A phenylalanine on a strand, right next to a glycine, is the landmark of this binding site. Nearby, leucines and a cysteine form a greasy patch, bordered by arginines and by the glutamates of a neighbouring helix. The target is large ribosomal subunit protein bL17 from Halorhodospira halophila, and its intended partner is a helical minibinder of 89 residues.

Target sequence: MRHRKAGRHLNRDNAHRKAMFKNLAAALFREEEIRTTVPKAKELRRVAEPLITLAKEDTTANRRLAFARLRDKEMVTKLFEELGPHFKERPGGYMRILRCGFRKGDGAPMALVQLVDREEAIAARRETEEDAEETAEA

Starting binder: GVEEKKKEVEENFEKILEELREITKEILEMARKEESLDKINKKYEEFFDLYFEYMSLVNKLGGNEEFEKFLKEYMKVQKEVVKRRKRRR

Structure prediction before any mutation:
């Protein structure tokens, strides 16, 4: 008798999935706007928003916890020194997921993921769209 | 002065928001008519070109209730658009 829960389609490598979401979260914190598929965007929210909540209280223990999950020292620094303070008074909902069409090859629904209340930073990043295009192609 | 500039920004904001609403309706109608993926995606491009202009104005206003209400409507519409596309499969 087999009971399958969260793994309804058994993935071959949970480590690869975890690494992908670490990279997506780091890209989101760095660019503050990325494009990915809708399923990846929804899972990214579950990874990234707790990290922002954690960053609201800057302690050595919290930085260590964030690094253990993100494995990106530069983005942990930005998370605690910039993003955490920015969102301190916001109880949650730091990300916006906007469906933005369909990928041409397979028609997969695509999403634009943005950090909320970061409009100026996002505008600056859009002027360097060449970097954002690398993320969207994944 | 200041009041005149604020009024001008609010009028531009409302014009852009109405255009975003119209494009959102057009995307839904295109999905209902089963328009090609290429046509729908071009309409999304038009939406997001305008959306980014709108985002620059939201920053000047310090947030906006109409913006949040529109985003909820947009997300609701987009669920229907995705359902219509999945019918081909």
């Amino acid at each position: 008798m087999r009971h399958r829960k969260a793994g309804r389609h058994l993935n071959r490598d949970n480590a690869h999935r975890k690494a992908m979401f670490k990279n997506l979260a780091a890209a989101l914190f760095r660019e503050e706007e990325i494009r990915t598929t809708v399923p990846k965007a929804k899972e990214l929210r579950r990874v990234a928003e707790p990290l922002i909540t954690l960053a609201k209280e800057d302690t050595t223990a919290n930085r260590r916890l964030a690094f253990a999950r993100l494995r990106d020292k530069e983005m942990v620094t930005k998370l605690f020194e910039e993003l955490g303070p920015h969102f301190k008074e916001r109880p949650g909902g730091y990300m916006r997921i906007l469906r933005c069409g369909f990928r041409k090859g397979d028609g997969a629904p695509m999403a634009l993921v943005q950090l909320v209340d970061r409009e100026e930073a996002i505008a600056a990043r859009r002027e360097t769209e060449e970097d954002a295009e690398e993320t969207a192609e994944a | 002065g200041v009041e005149e500039k604020k009024k001008e920004v609010e009028e531009n904001f409302e014009k852009i928001l109405e255009e975003l609403r119209e494009i959102t309706k057009e995307i839904l109608e295109m999905a209902r008519k089963e328009e090609s993926l290429d046509k729908i995606n071009k309409k999304y491009e038009e939406f997001f070109d305008l959306y980014f202009e709108y985002m620059s104005l939201v920053n000047k206003l310090g947030g906006n209730e109409e913006f949040e209400k529109f985003l909820k409507e947009y997300m609701k519409v987009q669920k229907e658009v995705v359902k219509r596309r999945k019918r081909r499969r």

Every structure and binding change here is a computed prediction, unconfirmed by measurement. The binder meets the target with its third and fourth helices. All substitutions are in the binder, and each design is built on the running best, initially the starting sequence, and compared with it.

## Asn59Hisand Leu71Trp

Would Asn59His with Leu71Trp help or hurt the predicted interaction? Hurt, badly. In the starting binder, Asn59 on helix 3 rests against the target's Glu120, and Leu71 on helix 4 against its Arg96 and Leu98. The variant cannot be placed reliably, so its contacts are unknown. Tryptophan may be too bulky here, but either substitution could be responsible.

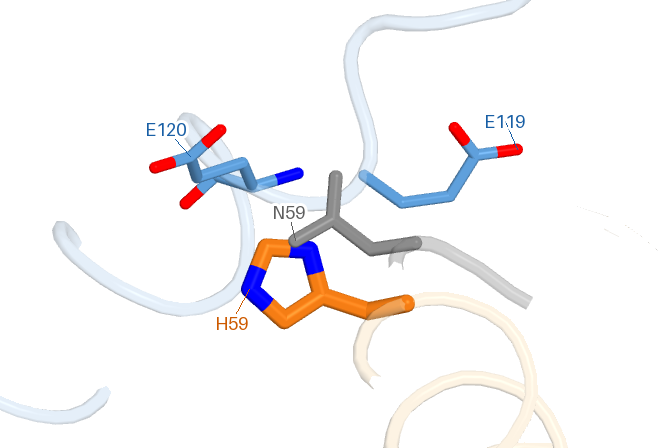
Asn59His near target Glu119 and Glu120, with the old side chain in gray, the new one in orange and target residues in blue. Throughout, dashed lines are the polar contacts of just the one model drawn; the text goes by what most predictions agree on, which may be fewer bonds.

## Phe48Met and Tyr51Glu

Does Phe48Met with Tyr51Glu favour or disfavour binding? Disfavours it, in the prediction. On helix 3, Phe48 covers the target's Leu98, Cys100 and Leu112, while Tyr51 touches target Leu98 and hydrogen-bonds to Gln114. No trustworthy arrangement emerges for the variant. Trading these rings for a flexible chain and a charge probably suits the greasy patch poorly.

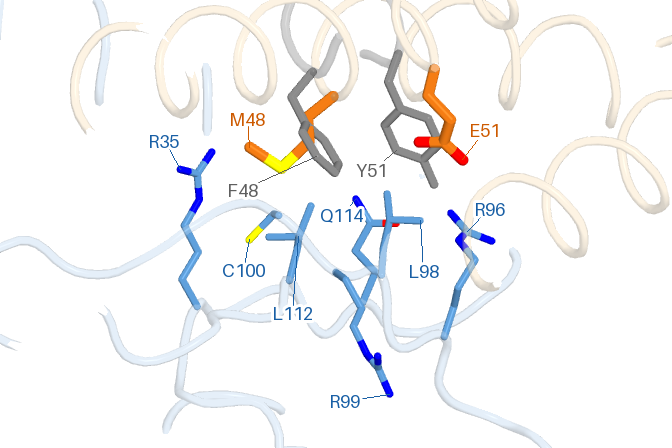
Phe48Met and Tyr51Glu beside target Leu98, Cys100, Leu112 and Gln114.

## Phe52Tyr

Would Phe52Tyr be a gain or a loss for predicted binding? A gain. The helix 3 phenylalanine lies against the target's Glu33, Leu112 and Arg126. Tyrosine gives up Leu112 but keeps the others and adds a hydrogen bond to Glu33. A ring with a polar tip seems well matched to this charged edge of the patch. Phe52Tyr is carried forward.

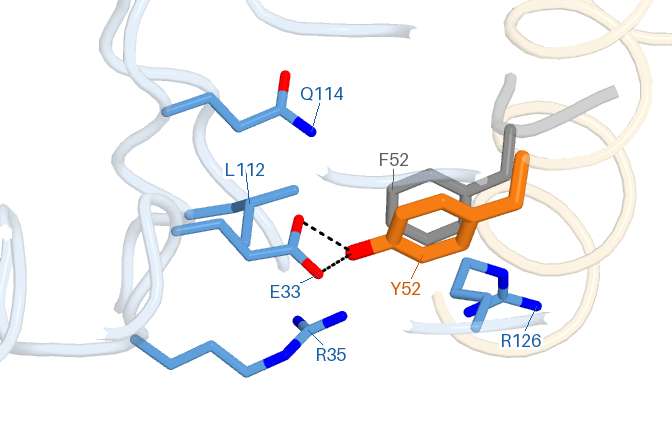
Phe52Tyr among target Glu33, Leu112 and Arg126.

## Met55His and Phe67Ser

Is the design with Met55His and Phe67Ser a stronger or weaker binder than the running best? Weaker, as modelled. Met55 on helix 3 reaches the target's Glu119 and Ile122, whereas histidine keeps only Glu119. On helix 4, Phe67 grazes target Arg96 and Glu119, and serine makes no lasting contact. Lost nonpolar surface at either position could explain the drop.

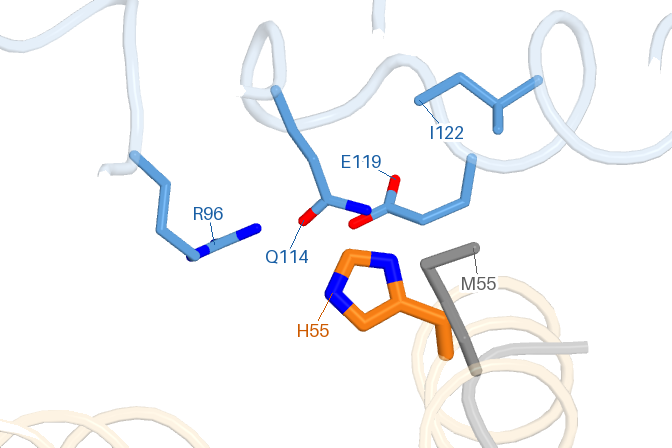
Met55His near target Glu119 and Ile122.

## Tyr44Met and Gln78Tyr

Do Tyr44Met and Gln78Tyr raise, lower or preserve predicted binding? They lower it. On helix 3, Tyr44 lies over the target's Cys100 and Gly101, while methionine touches Phe102 instead. On helix 4, Gln78 meets only target Arg99; tyrosine extends from there to Phe102 and Pro109, hydrogen-bonding to the backbones of Gly101 and Met110.

The neighbours shift too. Binder Met75 gains target Arg99, but binder Leu71, Tyr74 and Val82 lose contacts, and binder Lys79 comes close to Arg99's like charge. Those costs may outweigh the new bonds.

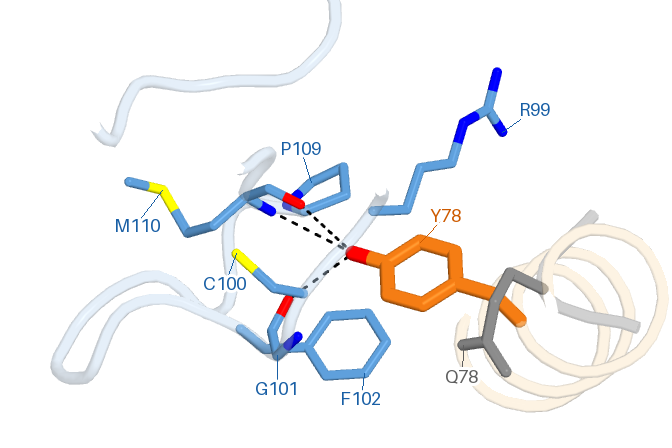
Gln78Tyr alongside target Arg99, Gly101, Phe102, Pro109 and Met110.

## Phe67Asn and Val82Lys

Would Phe67Asn and Val82Lys, both on helix 4, help or hurt? They hurt predicted binding. Asparagine loses the ring's light touch on target Arg96 and Glu119. Val82 sits against the target's Arg99 and Phe102, and lysine replaces that packing with a positive charge near the arginine. Binder Tyr51 also loses packing against target Gln114. Repulsion is a plausible contributor, though it is not tested alone.

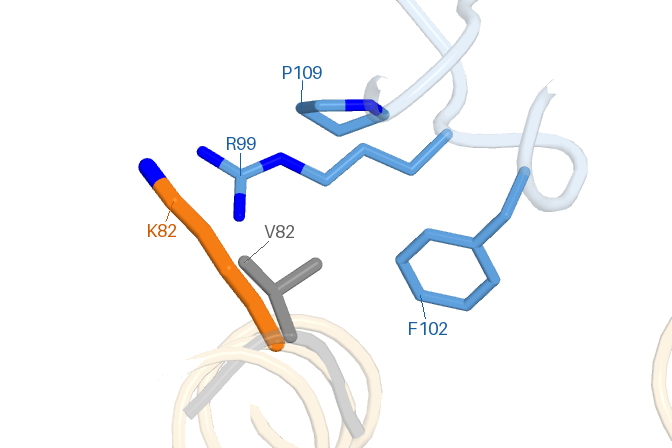
Val82Lys near target Arg99 and Phe102.

## Asn41Glu and Leu71Arg

Does Asn41Glu with Leu71Arg favour or disfavour modelled binding? Strongly disfavours it. Asn41 on helix 3 hydrogen-bonds to the backbone of target Phe102, and Leu71 leans on target Arg96 and Leu98. The variant's position on the target is uncertain, so we can only reason from chemistry: charged glutamate cannot donate a hydrogen bond as asparagine can, and arginine might be repelled by Arg96.

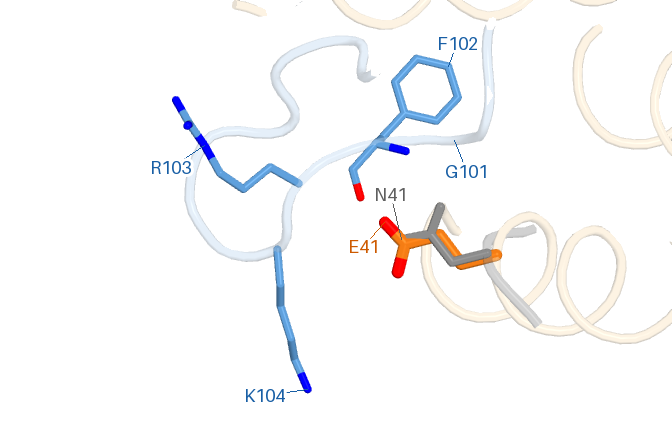
Asn41Glu, overlaid on the earlier design's pose, near target Gly101, Phe102 and Lys104.

## Asn59Asp

Would Asn59Asp be a gain or a loss? Neither one: predicted binding is about the same. Asn59 touches the target's Glu119 and Glu120. Aspartate stays against Glu119 while bringing a negative charge close to both. The contacts do not explain why this costs so little. The running best keeps its asparagine.

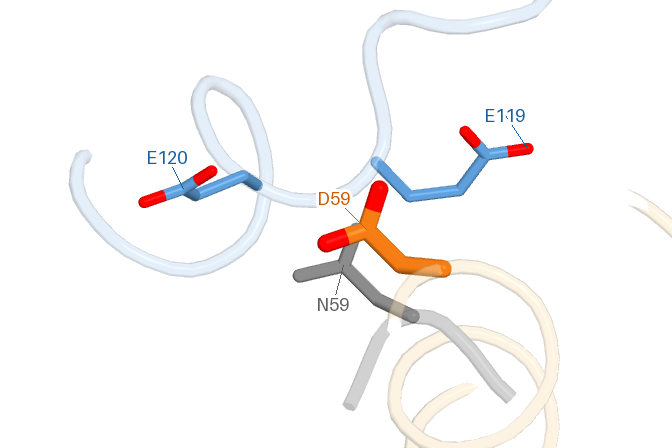
Asn59Asp beside target Glu119 and Glu120.

## Met55Phe

Is the Met55Phe design expected to be a stronger or weaker binder? Neither, about on par with the running best. Phenylalanine keeps methionine's contacts with target Glu119 and Ile122 and adds Gln114. A hydrophobic side chain that reaches Ile122 may be all this position needs. Methionine stays.

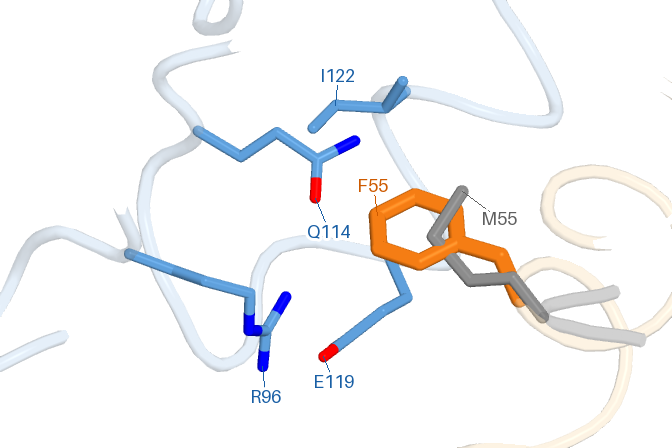
Met55Phe among target Gln114, Glu119 and Ile122.

## Phe67Tyr and Arg84Glu

Do Phe67Tyr and Arg84Glu raise, lower or preserve computed binding? They raise it. Where Phe67 only brushes the target's Arg96 and Glu119, tyrosine hydrogen-bonds to both and settles against Glu119. Its hydroxyl can both donate and accept, which suits oppositely charged partners. Position 84, also on helix 4, has no lasting target contact before or after. Tyrosine is thus the likelier cause, though the pair is not separated. Both are carried forward.

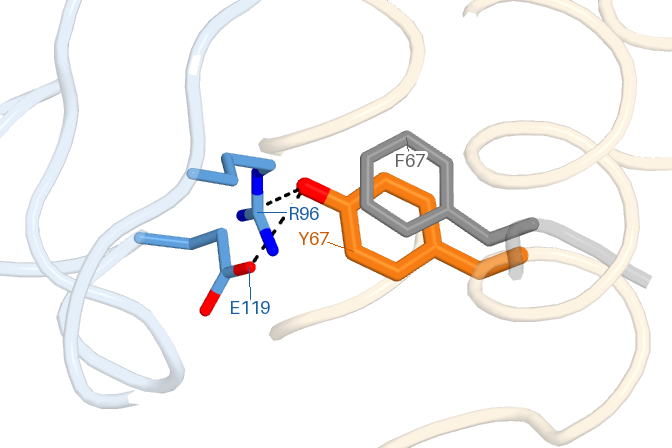
Phe67Tyr with target Arg96 and Glu119.

## Asn41Thr and Tyr52Gln

Would Asn41Thr with Tyr52Gln help or hurt the modelled interaction? Hurt, by a wide margin. Threonine keeps the hydrogen bond to target Phe102's backbone but loses asparagine's packing there. Glutamine gives up Tyr52's bond and packing with target Glu33 and only skims Arg126. Being polar is apparently not enough to stand in for this pair.

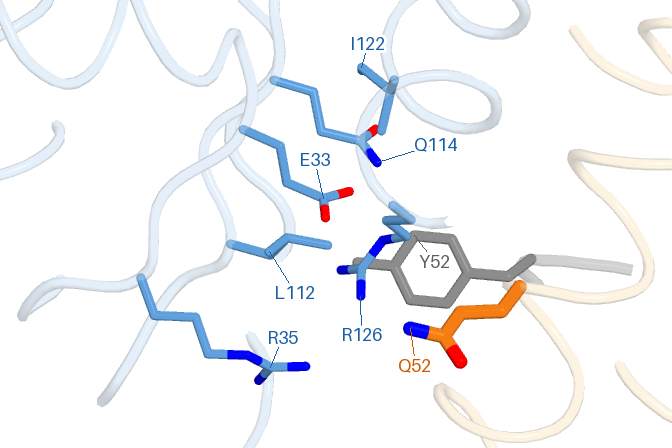
Tyr52Gln near target Glu33 and Arg126.

## Phe48Leu

Does Phe48Leu favour or disfavour predicted binding? Disfavours it. Phenylalanine spans the target's Leu98, Cys100 and Leu112, but leucine reaches only Cys100. Since both side chains are hydrophobic and nothing else is changed, the ring's breadth and shape probably matter.

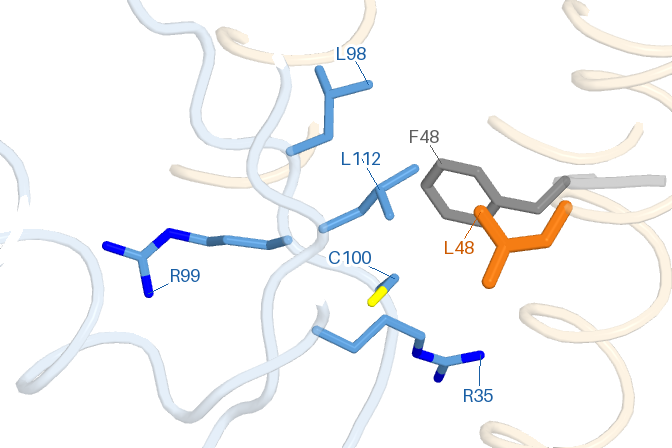
Phe48Leu beside target Leu98, Cys100 and Leu112.

## Tyr44Phe and Tyr74Trp

Would Tyr44Phe with Tyr74Trp be a gain or a loss? A large predicted loss. Phenylalanine retains Tyr44's contacts with target Cys100 and Gly101. On helix 4, tryptophan keeps Tyr74's hydrogen bond to the target's Arg99 backbone but lets go of Leu98, while binder Val82 gains target Phe102. Losing Leu98 may contribute, but these modest changes do not fully explain so large a drop.

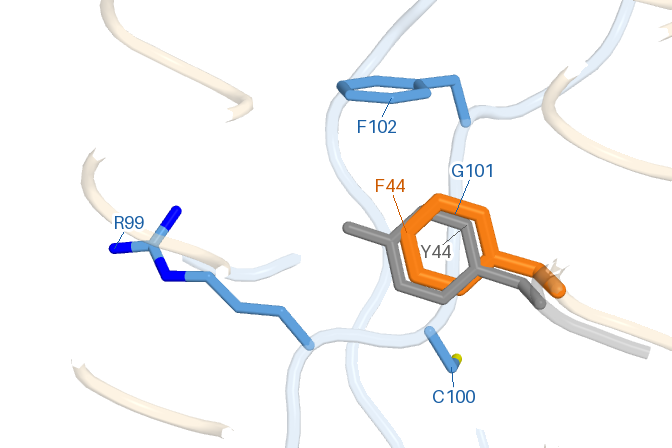
Tyr44Phe by target Cys100 and Gly101.

## Tyr51Lys

Is the Tyr51Lys design a stronger or weaker binder than the running best? Much weaker, by prediction. Lysine still touches target Leu98 but loses tyrosine's packing and hydrogen bond with Gln114. Binder Tyr67 also loses its bond to target Glu119. The rigid ring may both aim its hydroxyl and steady the surrounding interface.

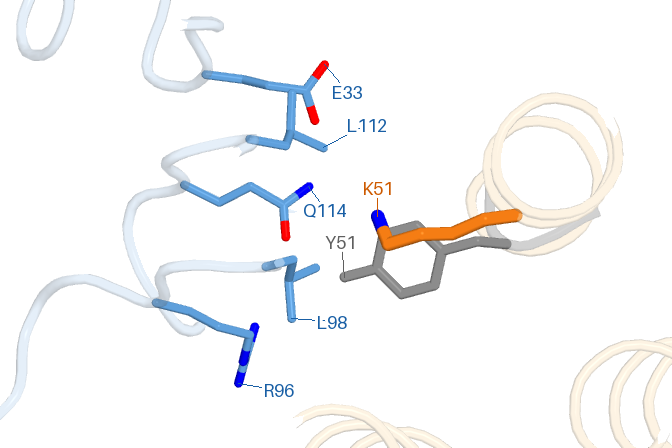
Tyr51Lys near target Leu98 and Gln114.

## Leu37Ile and Asn41Gln

Do Leu37Ile and Asn41Gln raise, lower or preserve expected binding? They lower it. Both original helix 3 residues nestle against target Phe102. Isoleucine makes only glancing contact with Phe102 and Gly107, while glutamine bonds to the target backbone at Cys100 and Phe102 but loses the packing. A close fit around Phe102 may be worth more than an added hydrogen bond.

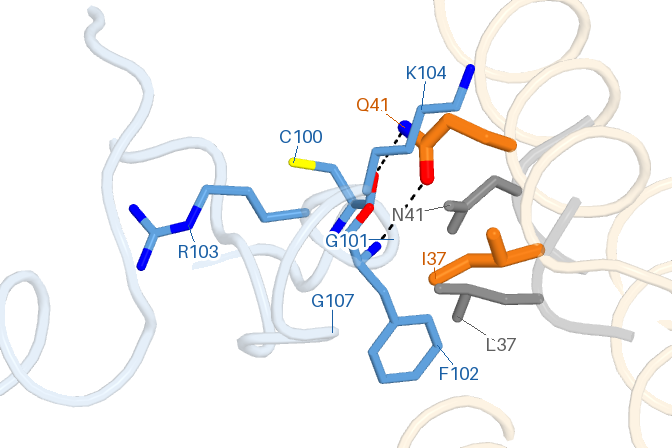
Leu37Ile and Asn41Gln around target Cys100, Phe102 and Gly107.

## Phe13Lys and Asn64Gln

Would Phe13Lys with Asn64Gln help or hurt the predicted interaction? Help. Position 13 on helix 2 has no stable target contact either way. On helix 4, Asn64 also has none, and the longer glutamine just reaches target Asp117 and Glu119.

Elsewhere, binder Met55 gains target Ala123 and binder Asn59 bonds to target Glu119's backbone, while binder Tyr51 leaves target Leu98. A subtle resettling could be responsible, but the contacts cannot tell us which substitution matters. Both are carried forward.

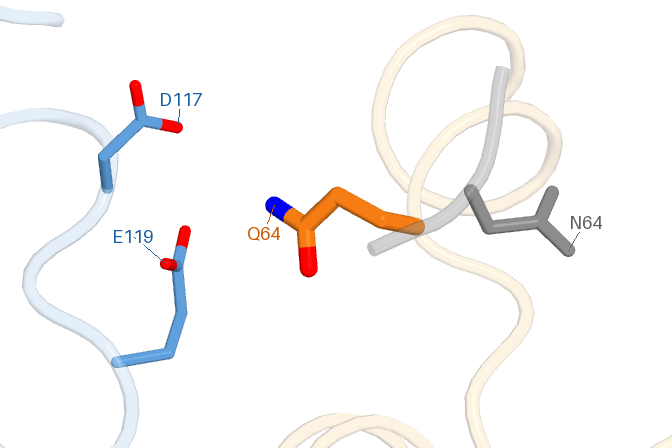
Asn64Gln near target Asp117 and Glu119.

## Phe48His and Tyr52Trp

Does Phe48His with Tyr52Trp favour or disfavour computed binding? Heavily disfavours it. Histidine keeps target Leu112 and bonds to Glu33 but abandons Leu98 and Cys100. Tryptophan retains the bond to target Glu33, trading Arg126 for Gln114, Glu119 and Ile122.

Among other shifts, binder Glu45 forms a salt bridge with target Arg35, but binder Met55 loses target Ile122 and Ala123, and binder Asn59 loses its backbone bond. New polar contacts seem to be poor compensation for disturbed hydrophobic packing.

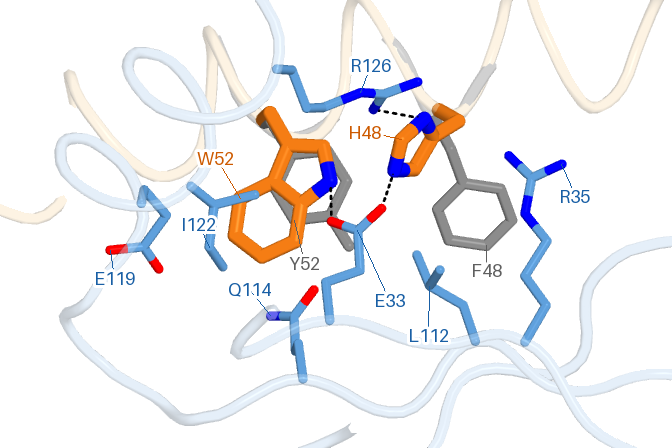
Phe48His and Tyr52Trp, with the old binder overlaid on the new pose, among target Glu33, Leu112, Ile122 and Arg126.

## Phe48Trp

Would Phe48Trp be a gain or a loss for predicted binding? A loss. Tryptophan keeps the contacts with target Leu98, Cys100 and Leu112 and even adds a hydrogen bond to Arg99's backbone, so its own contacts do not explain the result. The larger ring may strain the fit, and binder Glu68 now lies near the like charge of target Glu119.

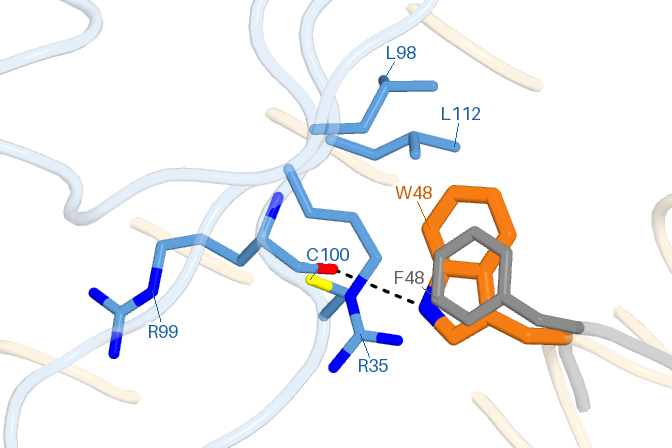
Phe48Trp beside target Leu98, Arg99, Cys100 and Leu112.

## What this target wants

The best design overall combines Phe13Lys, Phe52Tyr, Asn64Gln, Phe67Tyr and Arg84Glu, and is predicted to bind far better than the start, with a confidently modelled interface.

Final binder: GVEEKKKEVEENKEKILEELREITKEILEMARKEESLDKINKKYEEFFDLYYEYMSLVNKLGGQEEYEKFLKEYMKVQKEVVKERKRRR

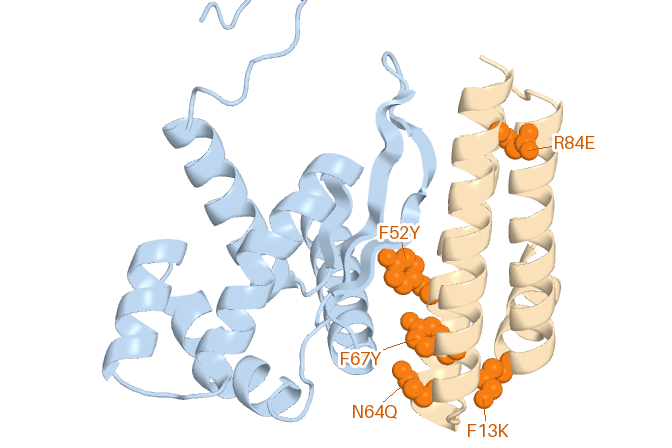
The whole final complex, with the target in pale blue, the binder in pale orange and side chains that differ from the start as orange spheres.

The predictions favour a well-fitted hydrophobic centre over the target's Leu98, Cys100 and Leu112. At binder position 48, phenylalanine beats both the smaller leucine and the larger tryptophan. Binder Tyr44, Leu71 and Tyr74 extend this cover along the strand, while Leu37 and Asn41 hold target Phe102 through packing and a backbone hydrogen bond. These supporting residues look worth keeping, though they are only ever replaced in paired substitutions.

At the polar rim, the predictions favour tyrosines: binder Tyr51 for target Gln114, Tyr52 for target Glu33 and probably Tyr67 for target Glu119. There is more freedom at binder position 55, which takes methionine or phenylalanine, and at 59, which takes asparagine or aspartate.

They argue against swapping the interface rings for small or flexible side chains and, more tentatively, against putting positive charges beside the target's Arg96 and Arg99. Extra hydrogen bonds look most useful when a ring that already fits can make them with an added hydroxyl.